# Design review: a minibinder against outer membrane protein A

This site on outer membrane protein A, from Gammaproteobacteria, posed a problem of mixed chemistry. Its helices and loops placed aromatic and aliphatic side chains among arginines, aspartates and exposed backbone groups, so a binder had to cover nonpolar surface without stranding the polar groups beside it.

Target sequence: MLRAPAPAPEVQTKHFTLKSDVLFNFNKATLKPEGQAALDQLYSQLSNLDPKDGSVVVLGYTDRIGSDAYNQGLSERRAQSVVDYLISKGIPADKISARGMGESNPVTGNTCDNVKQRAALIDCLAPDRRVEIEVKGIKDVVTQPQA

Starting minibinder, 79 residues: NYVFEVEFQALSERDTRFAERLKREARREARRRGIEGFRVFESDNRVAFSIEVESEEQRRKAEELARLIRRRIERYKRQ

Structure prediction before any mutation:
Amino acid sequence: MLRAPAPAPEVQTKHFTLKSDVLFNFNKATLKPEGQAALDQLYSQLSNLDPKDGSVVVLGYTDRIGSDAYNQGLSERRAQSVVDYLISKGIPADKISARGMGESNPVTGNTCDNVKQRAALIDCLAPDRRVEIEVKGIKDVVTQPQA
Amino acid sequence: NYVFEVEFQALSERDTRFAERLKREARREARRRGIEGFRVFESDNRVAFSIEVESEEQRRKAEELARLIRRRIERYKRQ
């Protein structure tokens, strides 16, 4: 029997979802003040990011009706704007990155499949128009293991 | 239950400014004409104008507004 390795330090993974309509204006990648405020609140939960093993990935998503090449480019620029903002708040640039995910992983699944009117479909698919932020390596702030 | 839809896709900052003007103008016209069921929906760079009405009187008004919006878009694209 192999000897069990020493317990690894406890790290946490957190996932955040922000609606694109909250973060950005129509056809823009510049953050709205409301979007900055939402990211400020999110950033307060990242203050203990492990400088060694911590990482942040910002994922931009579209709905399936915005899946053309222009919209994928817009979602990538939007994810980058979020990254740039979080860097300005203090996240090290080498620990954070942006990815455009296009229409993959729809939150709505098939629940909008029977919606025939274009306007109603846009409204139904709103949850898919989002930015997800995946954070790994957050350490507990209150308790530290003794060395 | 009559439904009229018009859609515009913005592919530039100039298009974005036009879309913002178009939304304001369409809302004003819908209100002035007493059209019920006028709504604006936005995806990332697409705006949809939806007019859903139930009476024949409202249908005529809705059709006229939809035509006005379509013509504004066509005129803009020719410039």

All structures and binding outcomes described here were computed, and none was measured. Each round mutated the template, meaning the best binder design up to that point, and was judged against it.

## 1. Serine 12 to aspartate, glutamate 42 to phenylalanine

Binder loop residue Ser12 grazed target Asn27 and Tyr70. Glu42, on the binder's second strand, lay against target Phe26 and hydrogen-bonded through its backbone to Arg129. Predicted affinity after these mutations was greatly reduced.

Asp12 remained peripheral. Phe42 kept the Phe26 contact without the backbone bond, and binder Val47 lost touch with Phe26. The new ring may have disturbed packing there, although the mutations were not separated.

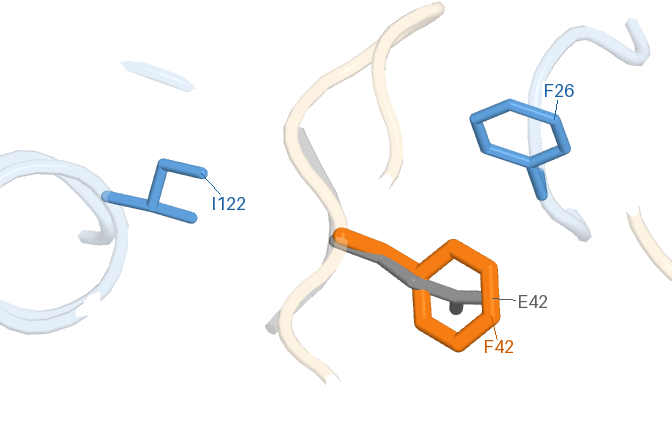
Glutamate 42 to phenylalanine beside target Phe26 and Ile122, with the old side chain gray, the new one orange and target residues blue. The close-ups each come from a single predicted structure, whose polar contacts are dashed; the text follows the consensus of the predictions, so the two can differ.

## 2. Glutamate 5 to glutamine, alanine 19 to tryptophan

On the binder's first strand, Glu5 rested on target Gln117 and Arg118 and hydrogen-bonded to the backbone of Arg118 and Ala119. Ala19, in its first helix, touched target Phe26. Relative to the template, the pair was predicted to be highly detrimental to binding.

Gln5 retained the hydrogen bonds but lost the packing, while Trp19 still met Phe26. The missing charge or the much larger side chain could have been responsible.

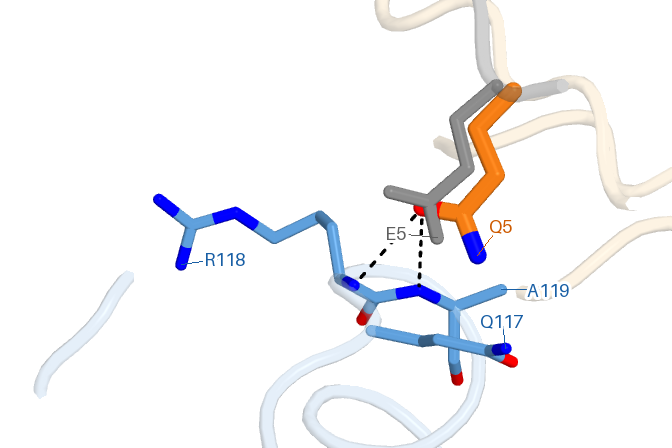
Glutamate 5 to glutamine beside target Gln117, Arg118 and Ala119.

## 3. Glutamate 5 to glycine, arginine 46 to methionine

Glu5 held the target segment from Gln117 to Ala119. Arg46, on the binder's third strand, bonded to the backbone of target Ile65 and formed a salt bridge with Asp68, but sat near the like-charged Arg118. With both mutations, modelled binding came out stronger, and this design became the template.

Gly5 made no stable contact. Met46 packed against target Ile65 and Arg118, binder Ser43 reached Ile65, and binder Ala10 gained a backbone bond to target Asn27. Exchanging charge repulsion for nonpolar packing plausibly outweighed the lost bonds, but neither mutation was tested alone.

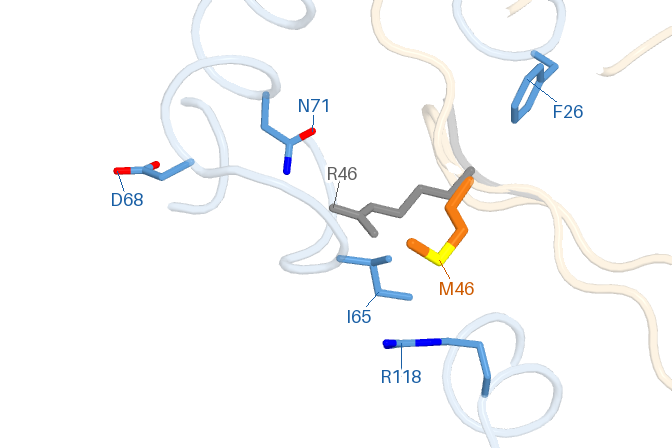
Arginine 46 to methionine among target Ile65, Asp68 and Arg118.

## 4. Alanine 19 to leucine

The methyl group of binder Ala19 sat against target Phe26. After this mutation, computed affinity fell sharply.

The variant could not be placed reliably on the target, so its contacts were unknown. The likeliest inference, also compatible with the tryptophan of round 2, was that Phe26 left little room for a larger side chain.

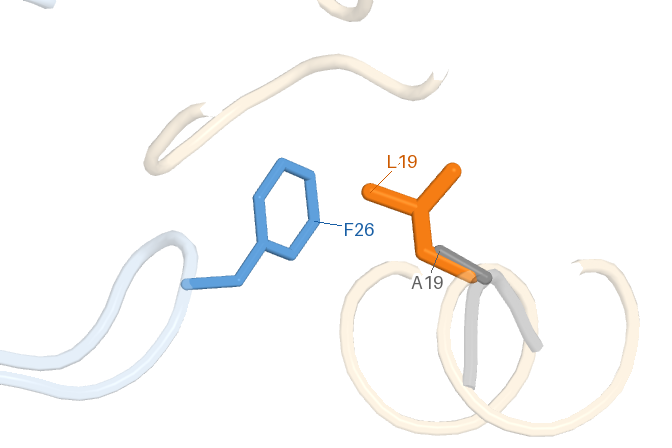
Alanine 19 to leucine near target Phe26, with the variant overlaid on the template's pose.

## 5. Glutamate 7 to valine, glutamate 13 to phenylalanine

Glu7, on the binder's first strand, packed and formed a salt bridge with target Arg118. Glu13, in its first helix, paired with target Lys28. The mutations were expected to be severely detrimental to binding.

No dependable binding pose emerged. Removing the partners of these basic residues was a plausible cause, though the share of each mutation was unknown.

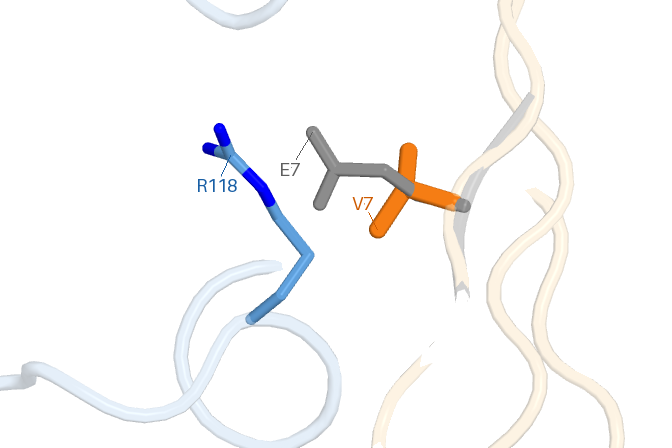
Glutamate 7 to valine near target Arg118, with the variant overlaid on the template's pose.

## 6. Glutamate 42 to tyrosine, asparagine 45 to arginine

Glu42 contacted target Phe26, while binder loop residue Asn45 lay against target Asn27 and Tyr70 and hydrogen-bonded to Asn71. With these mutations, predicted binding came out far weaker than for the template.

Tyr42 stayed on Phe26. Arg45 kept the old partners and added target Gly66, Leu74 and the Ser67 backbone, but binder Ala10 lost its bond to Asn27. The contacts did not readily explain so large a loss.

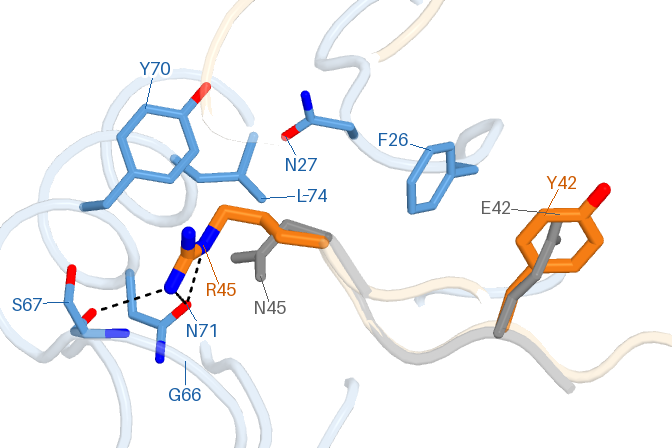
Asparagine 45 to arginine and glutamate 42 to tyrosine among target Phe26, Asn27, Tyr70 and Asn71.

## 7. Glycine 5 to glutamate, glutamine 9 to glutamate

On the binder's first strand, Gly5 had no lasting partner and Gln9 touched target Gly66. Predicted affinity after the mutations improved, and both were carried into the template.

The restored Glu5 regained its packing on target Gln117 and Arg118 and its bonds to the Arg118 and Ala119 backbone. Glu9 kept Gly66 and added a bond to the target Ser67 backbone. Carboxylates are good acceptors for exposed backbone amides, so either mutation could have contributed.

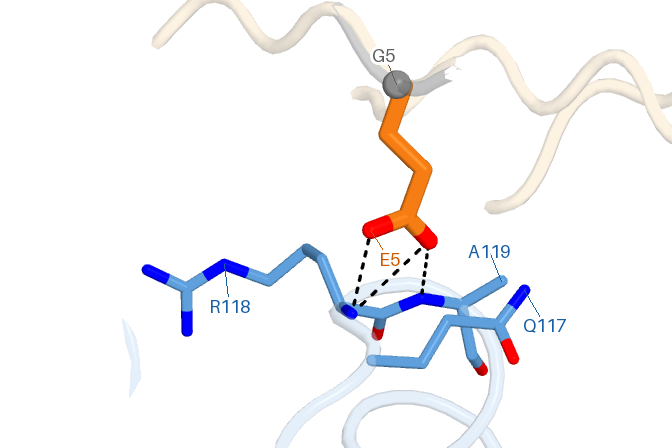
Glycine 5 to glutamate beside target Gln117, Arg118 and Ala119.

## 8. Glutamate 9 to arginine

Binder Glu9 lay on target Gly66 and bonded to the Ser67 backbone. Reversing its charge was predicted to be detrimental relative to the template.

Arg9 kept Gly66, lost the Ser67 bond and approached the positive charge of target Arg118. These costs probably exceeded the value of contacts gained elsewhere, such as binder Met46 on target Ile122.

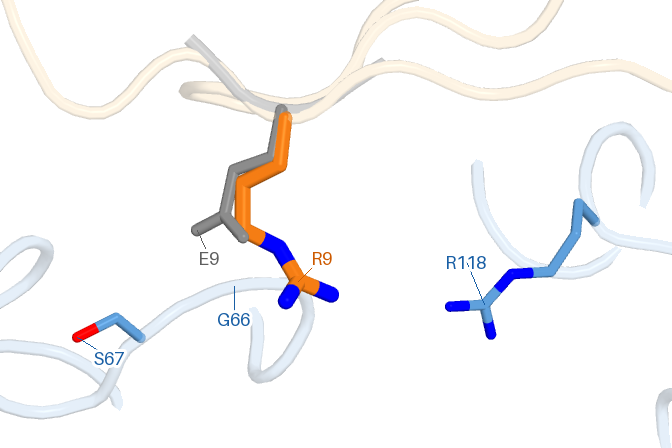
Glutamate 9 to arginine beside target Gly66, Ser67 and Arg118.

## 9. Glutamate 42 to phenylalanine, aspartate 44 to valine

Glu42 rested on target Phe26. Binder loop residue Asp44 formed a salt bridge with target Arg78, touched Thr62 and Arg129, and bonded to the backbones of Asn27 and the like-charged Asp63. With both replaced, computed binding came out weaker.

Phe42 still met Phe26. Val44 preserved the packing and the Asn27 bond and reached target Leu74, but lost the salt bridge and the Asp63 bond. This suggested a polar pocket suited to aspartate, although Phe42 may have shared the blame.

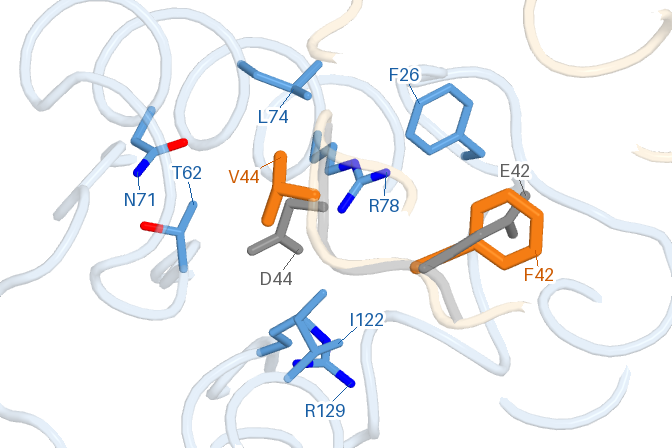
Aspartate 44 to valine and glutamate 42 to phenylalanine among target Phe26, Thr62, Leu74, Arg78 and Arg129.

## 10. Glutamate 7 to proline, glutamate 9 to arginine

Binder Glu7 paired with target Arg118, and Glu9 engaged target Gly66 and Ser67. Modelled affinity after these mutations was reduced.

Pro7 touched Arg118 without a salt bridge, and Arg9 again lost the Ser67 bond. Proline generally suits strands poorly, but Arg9 had been unfavorable alone, leaving the proline's effect uncertain.

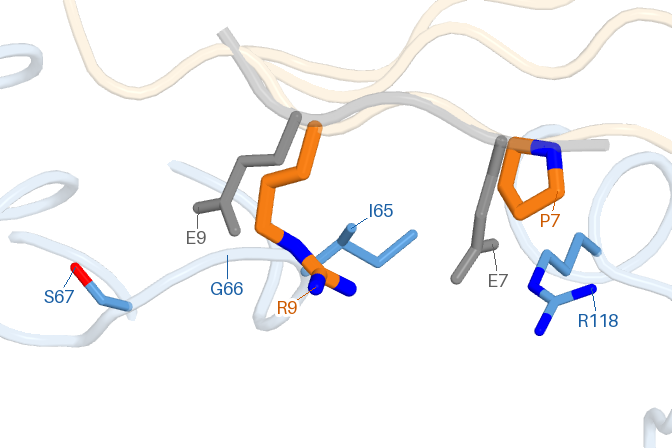
Glutamate 9 to arginine and glutamate 7 to proline beside target Ile65, Gly66, Ser67 and Arg118.

## 11. Threonine 16 to tyrosine

Thr16, in the binder's first helix, hydrogen-bonded to target Asn27. The mutation was expected to harm binding relative to the template.

Tyr16 spread across target Phe26, Asn27 and Lys28 but lacked the hydrogen bond, and binder Asn45 lost its contact with Asn27. Broader coverage apparently did not compensate for a short, well-placed hydroxyl side chain.

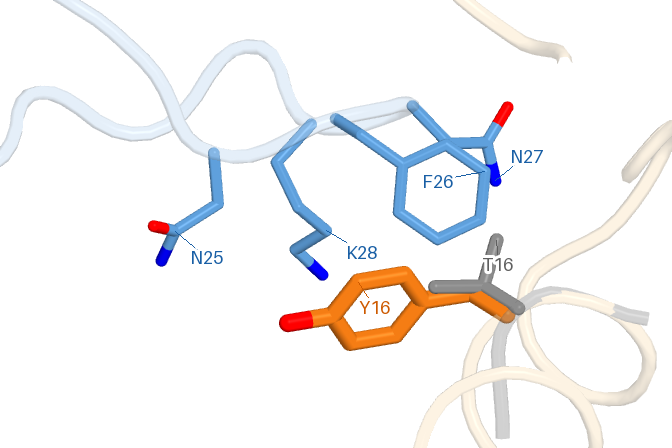
Threonine 16 to tyrosine beside target Asn25, Phe26, Asn27 and Lys28.

## 12. Glutamate 5 to arginine, glutamate 7 to glutamine

Both binder glutamates engaged target Arg118, Glu5 at its backbone and Glu7 through a salt bridge. With the two mutations, predicted binding came out much weaker.

Arg5 touched only target Gln117, losing the backbone bonds, while Gln7 offered Arg118 a neutral hydrogen bond. Turning an acidic patch positive next to an arginine was the probable cause.

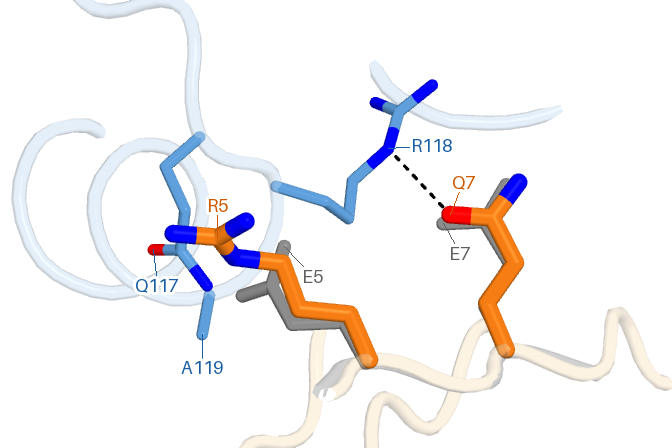
Glutamate 5 to arginine and glutamate 7 to glutamine beside target Gln117, Arg118 and Ala119.

## 13. Alanine 48 to phenylalanine

Ala48, on the binder's third strand, only just reached target Arg118 and Ile122. Computed affinity after the mutation was reduced.

Phe48 packed against both residues and target Ile65. However, binder Glu5 lost its bond to target Ala119, and binder Glu7 its packing against Arg118. The ring may have been large enough to shift its neighbors.

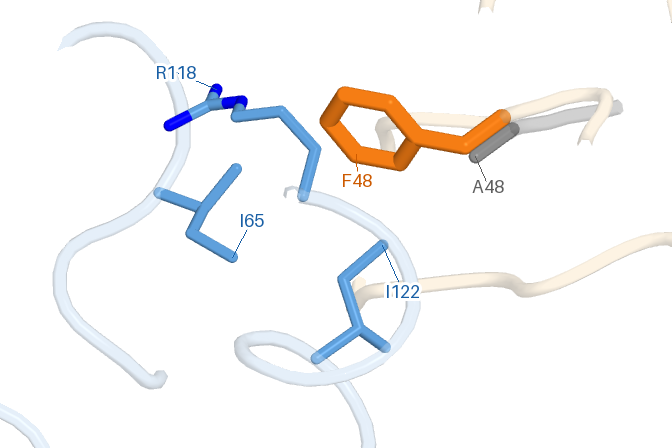
Alanine 48 to phenylalanine among target Ile65, Arg118 and Ile122.

## 14. Alanine 48 to valine

Binder Ala48 still made only glancing contact with target Arg118 and Ile122. Valine was predicted to be beneficial for binding, and it entered the template.

Val48 packed against target Arg118, Ala119 and Ile122. As with phenylalanine, binder Glu9 gained a bond to target Ser67 and Glu7 lost its packing, so those changes did not distinguish the variants. This time, however, binder Glu5 kept its Ala119 bond. Valine, which also favors strands, seemed to fill the gap without crowding it.

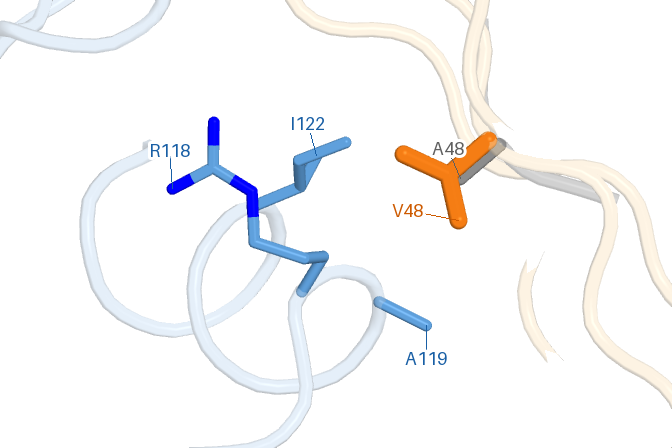
Alanine 48 to valine among target Arg118, Ala119 and Ile122.

## 15. Glutamate 9 to arginine, phenylalanine 41 to aspartate

Glu9 now bonded to both the backbone and side chain of target Ser67. Phe41, on the binder's second strand, covered target Ala119, Ile122 and Asp123. With these mutations, modelled binding came out far weaker than for the template.

Arg9 retained only target Gly66. Asp41 still touched Ala119 and Ile122 but put negative charge beside Asp123. Repulsion and lost aromatic cover probably added to the cost of Arg9, despite a new salt bridge from binder Arg39 to Asp123.

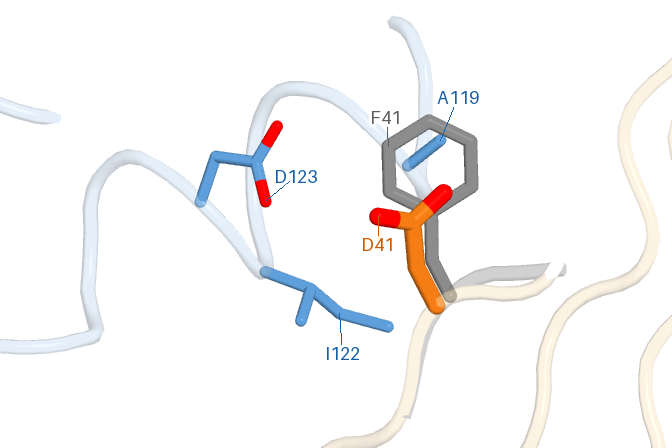
Phenylalanine 41 to aspartate beside target Ala119, Ile122 and Asp123.

## 16. Glutamate 9 to arginine

Binder Glu9, which contacted target Gly66 and Ser67, was now changed alone on the Val48 template. Predicted affinity afterward was reduced.

Arg9 kept Gly66 but made no bond to Ser67, supporting the need for an acceptor here. The loss was smaller than in round 15, implying that Asp41 had done additional harm there.

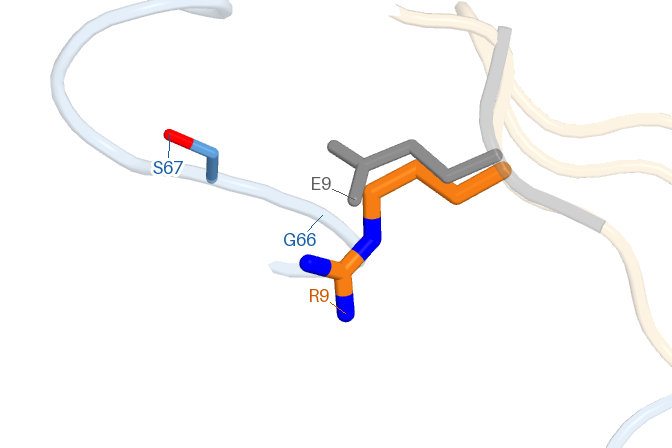
Glutamate 9 to arginine beside target Gly66 and Ser67.

## 17. Glutamate 9 to histidine, asparagine 45 to glycine

Binder Glu9 held target Gly66 and Ser67, and binder Asn45 lay against target Asn27 and Tyr70. The pair was expected to be strongly detrimental to binding.

His9 merely brushed Gly66. Gly45 bonded to Asn27 through its backbone but gave up the side-chain packing, while binder Asp44 lost its bond to Asn27 and binder Ala10 its packing there. A loosened loop may have compounded the loss of the Ser67 bonds.

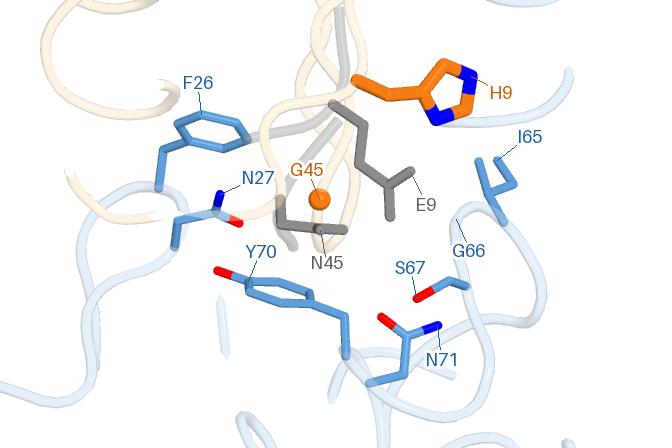
Asparagine 45 to glycine and glutamate 9 to histidine among target Asn27, Gly66, Ser67 and Tyr70.

## 18. Glutamate 7 to arginine, valine 48 to serine

Binder Glu7 formed a salt bridge with target Arg118, and Val48 sat against target Arg118, Ala119 and Ile122. With both mutations, computed binding came out much weaker.

Arg7 pressed a positive charge against Arg118, Ser48 scarcely reached the target, and binder Glu5 lost contact with target Gln117. Repulsion and a reopened gap were both plausible causes.

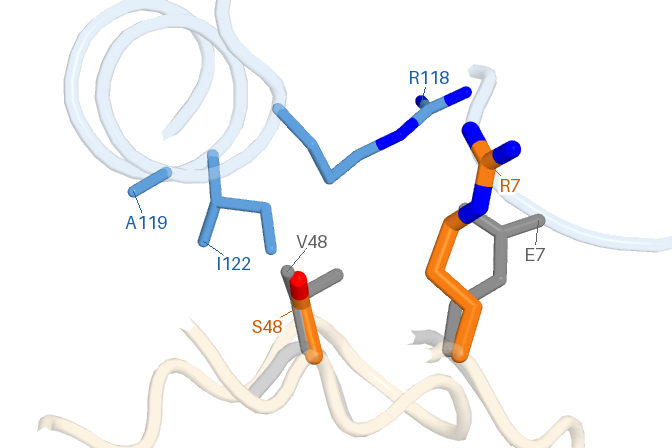
Valine 48 to serine and glutamate 7 to arginine beside target Arg118, Ala119 and Ile122.

## The final design and what the predictions favored

The best design was the template from round 14. It differed from the start by glutamine 9 to glutamate, arginine 46 to methionine and alanine 48 to valine, with Glu5 removed and then restored. Its predicted binding was far stronger than that of the starting design, and its interface was modelled with confidence.

Final sequence: NYVFEVEFEALSERDTRFAERLKREARREARRRGIEGFRVFESDNMVVFSIEVESEEQRRKAEELARLIRRRIERYKRQ

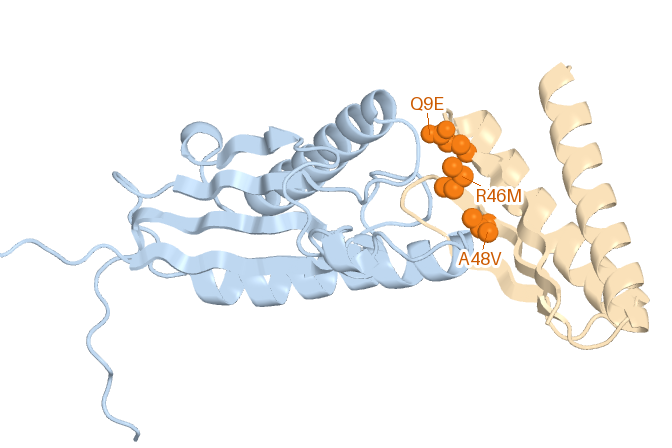
The final complex, with the target pale blue, the binder pale orange and side chains that differ from the start as orange spheres.

The predictions favored an acidic first strand on the binder: Glu5 for the backbone of target Arg118 and Ala119, Glu7 for the charge of Arg118, and Glu9 for Ser67. Beside it they favored fitted nonpolar side chains, with binder Met46 on target Ile65 and binder Phe41 and Val48 over target Ala119 and Ile122. At position 48, valine outperformed both alanine and phenylalanine.

Around target Phe26 and Asn27, the models preferred compact binder residues, with Ala19 against the ring and Thr16 supplying a hydrogen bond. The best design also kept binder Asp44 paired with target Arg78, binder Asn45 against target Asn27 and Tyr70, and binder Glu42 on Phe26, although these positions were changed only in double mutants.

The predictions argued against arginine at binder positions 5, 7 and 9, negative charge at 41, and bulky replacements at 16, 19 and 48. Aromatic residues at 42 were also suspect, though the evidence there, as at 5 and 7, came only from paired mutations. Extra contact was generally disfavored when a larger side chain gained it at the expense of an existing hydrogen bond.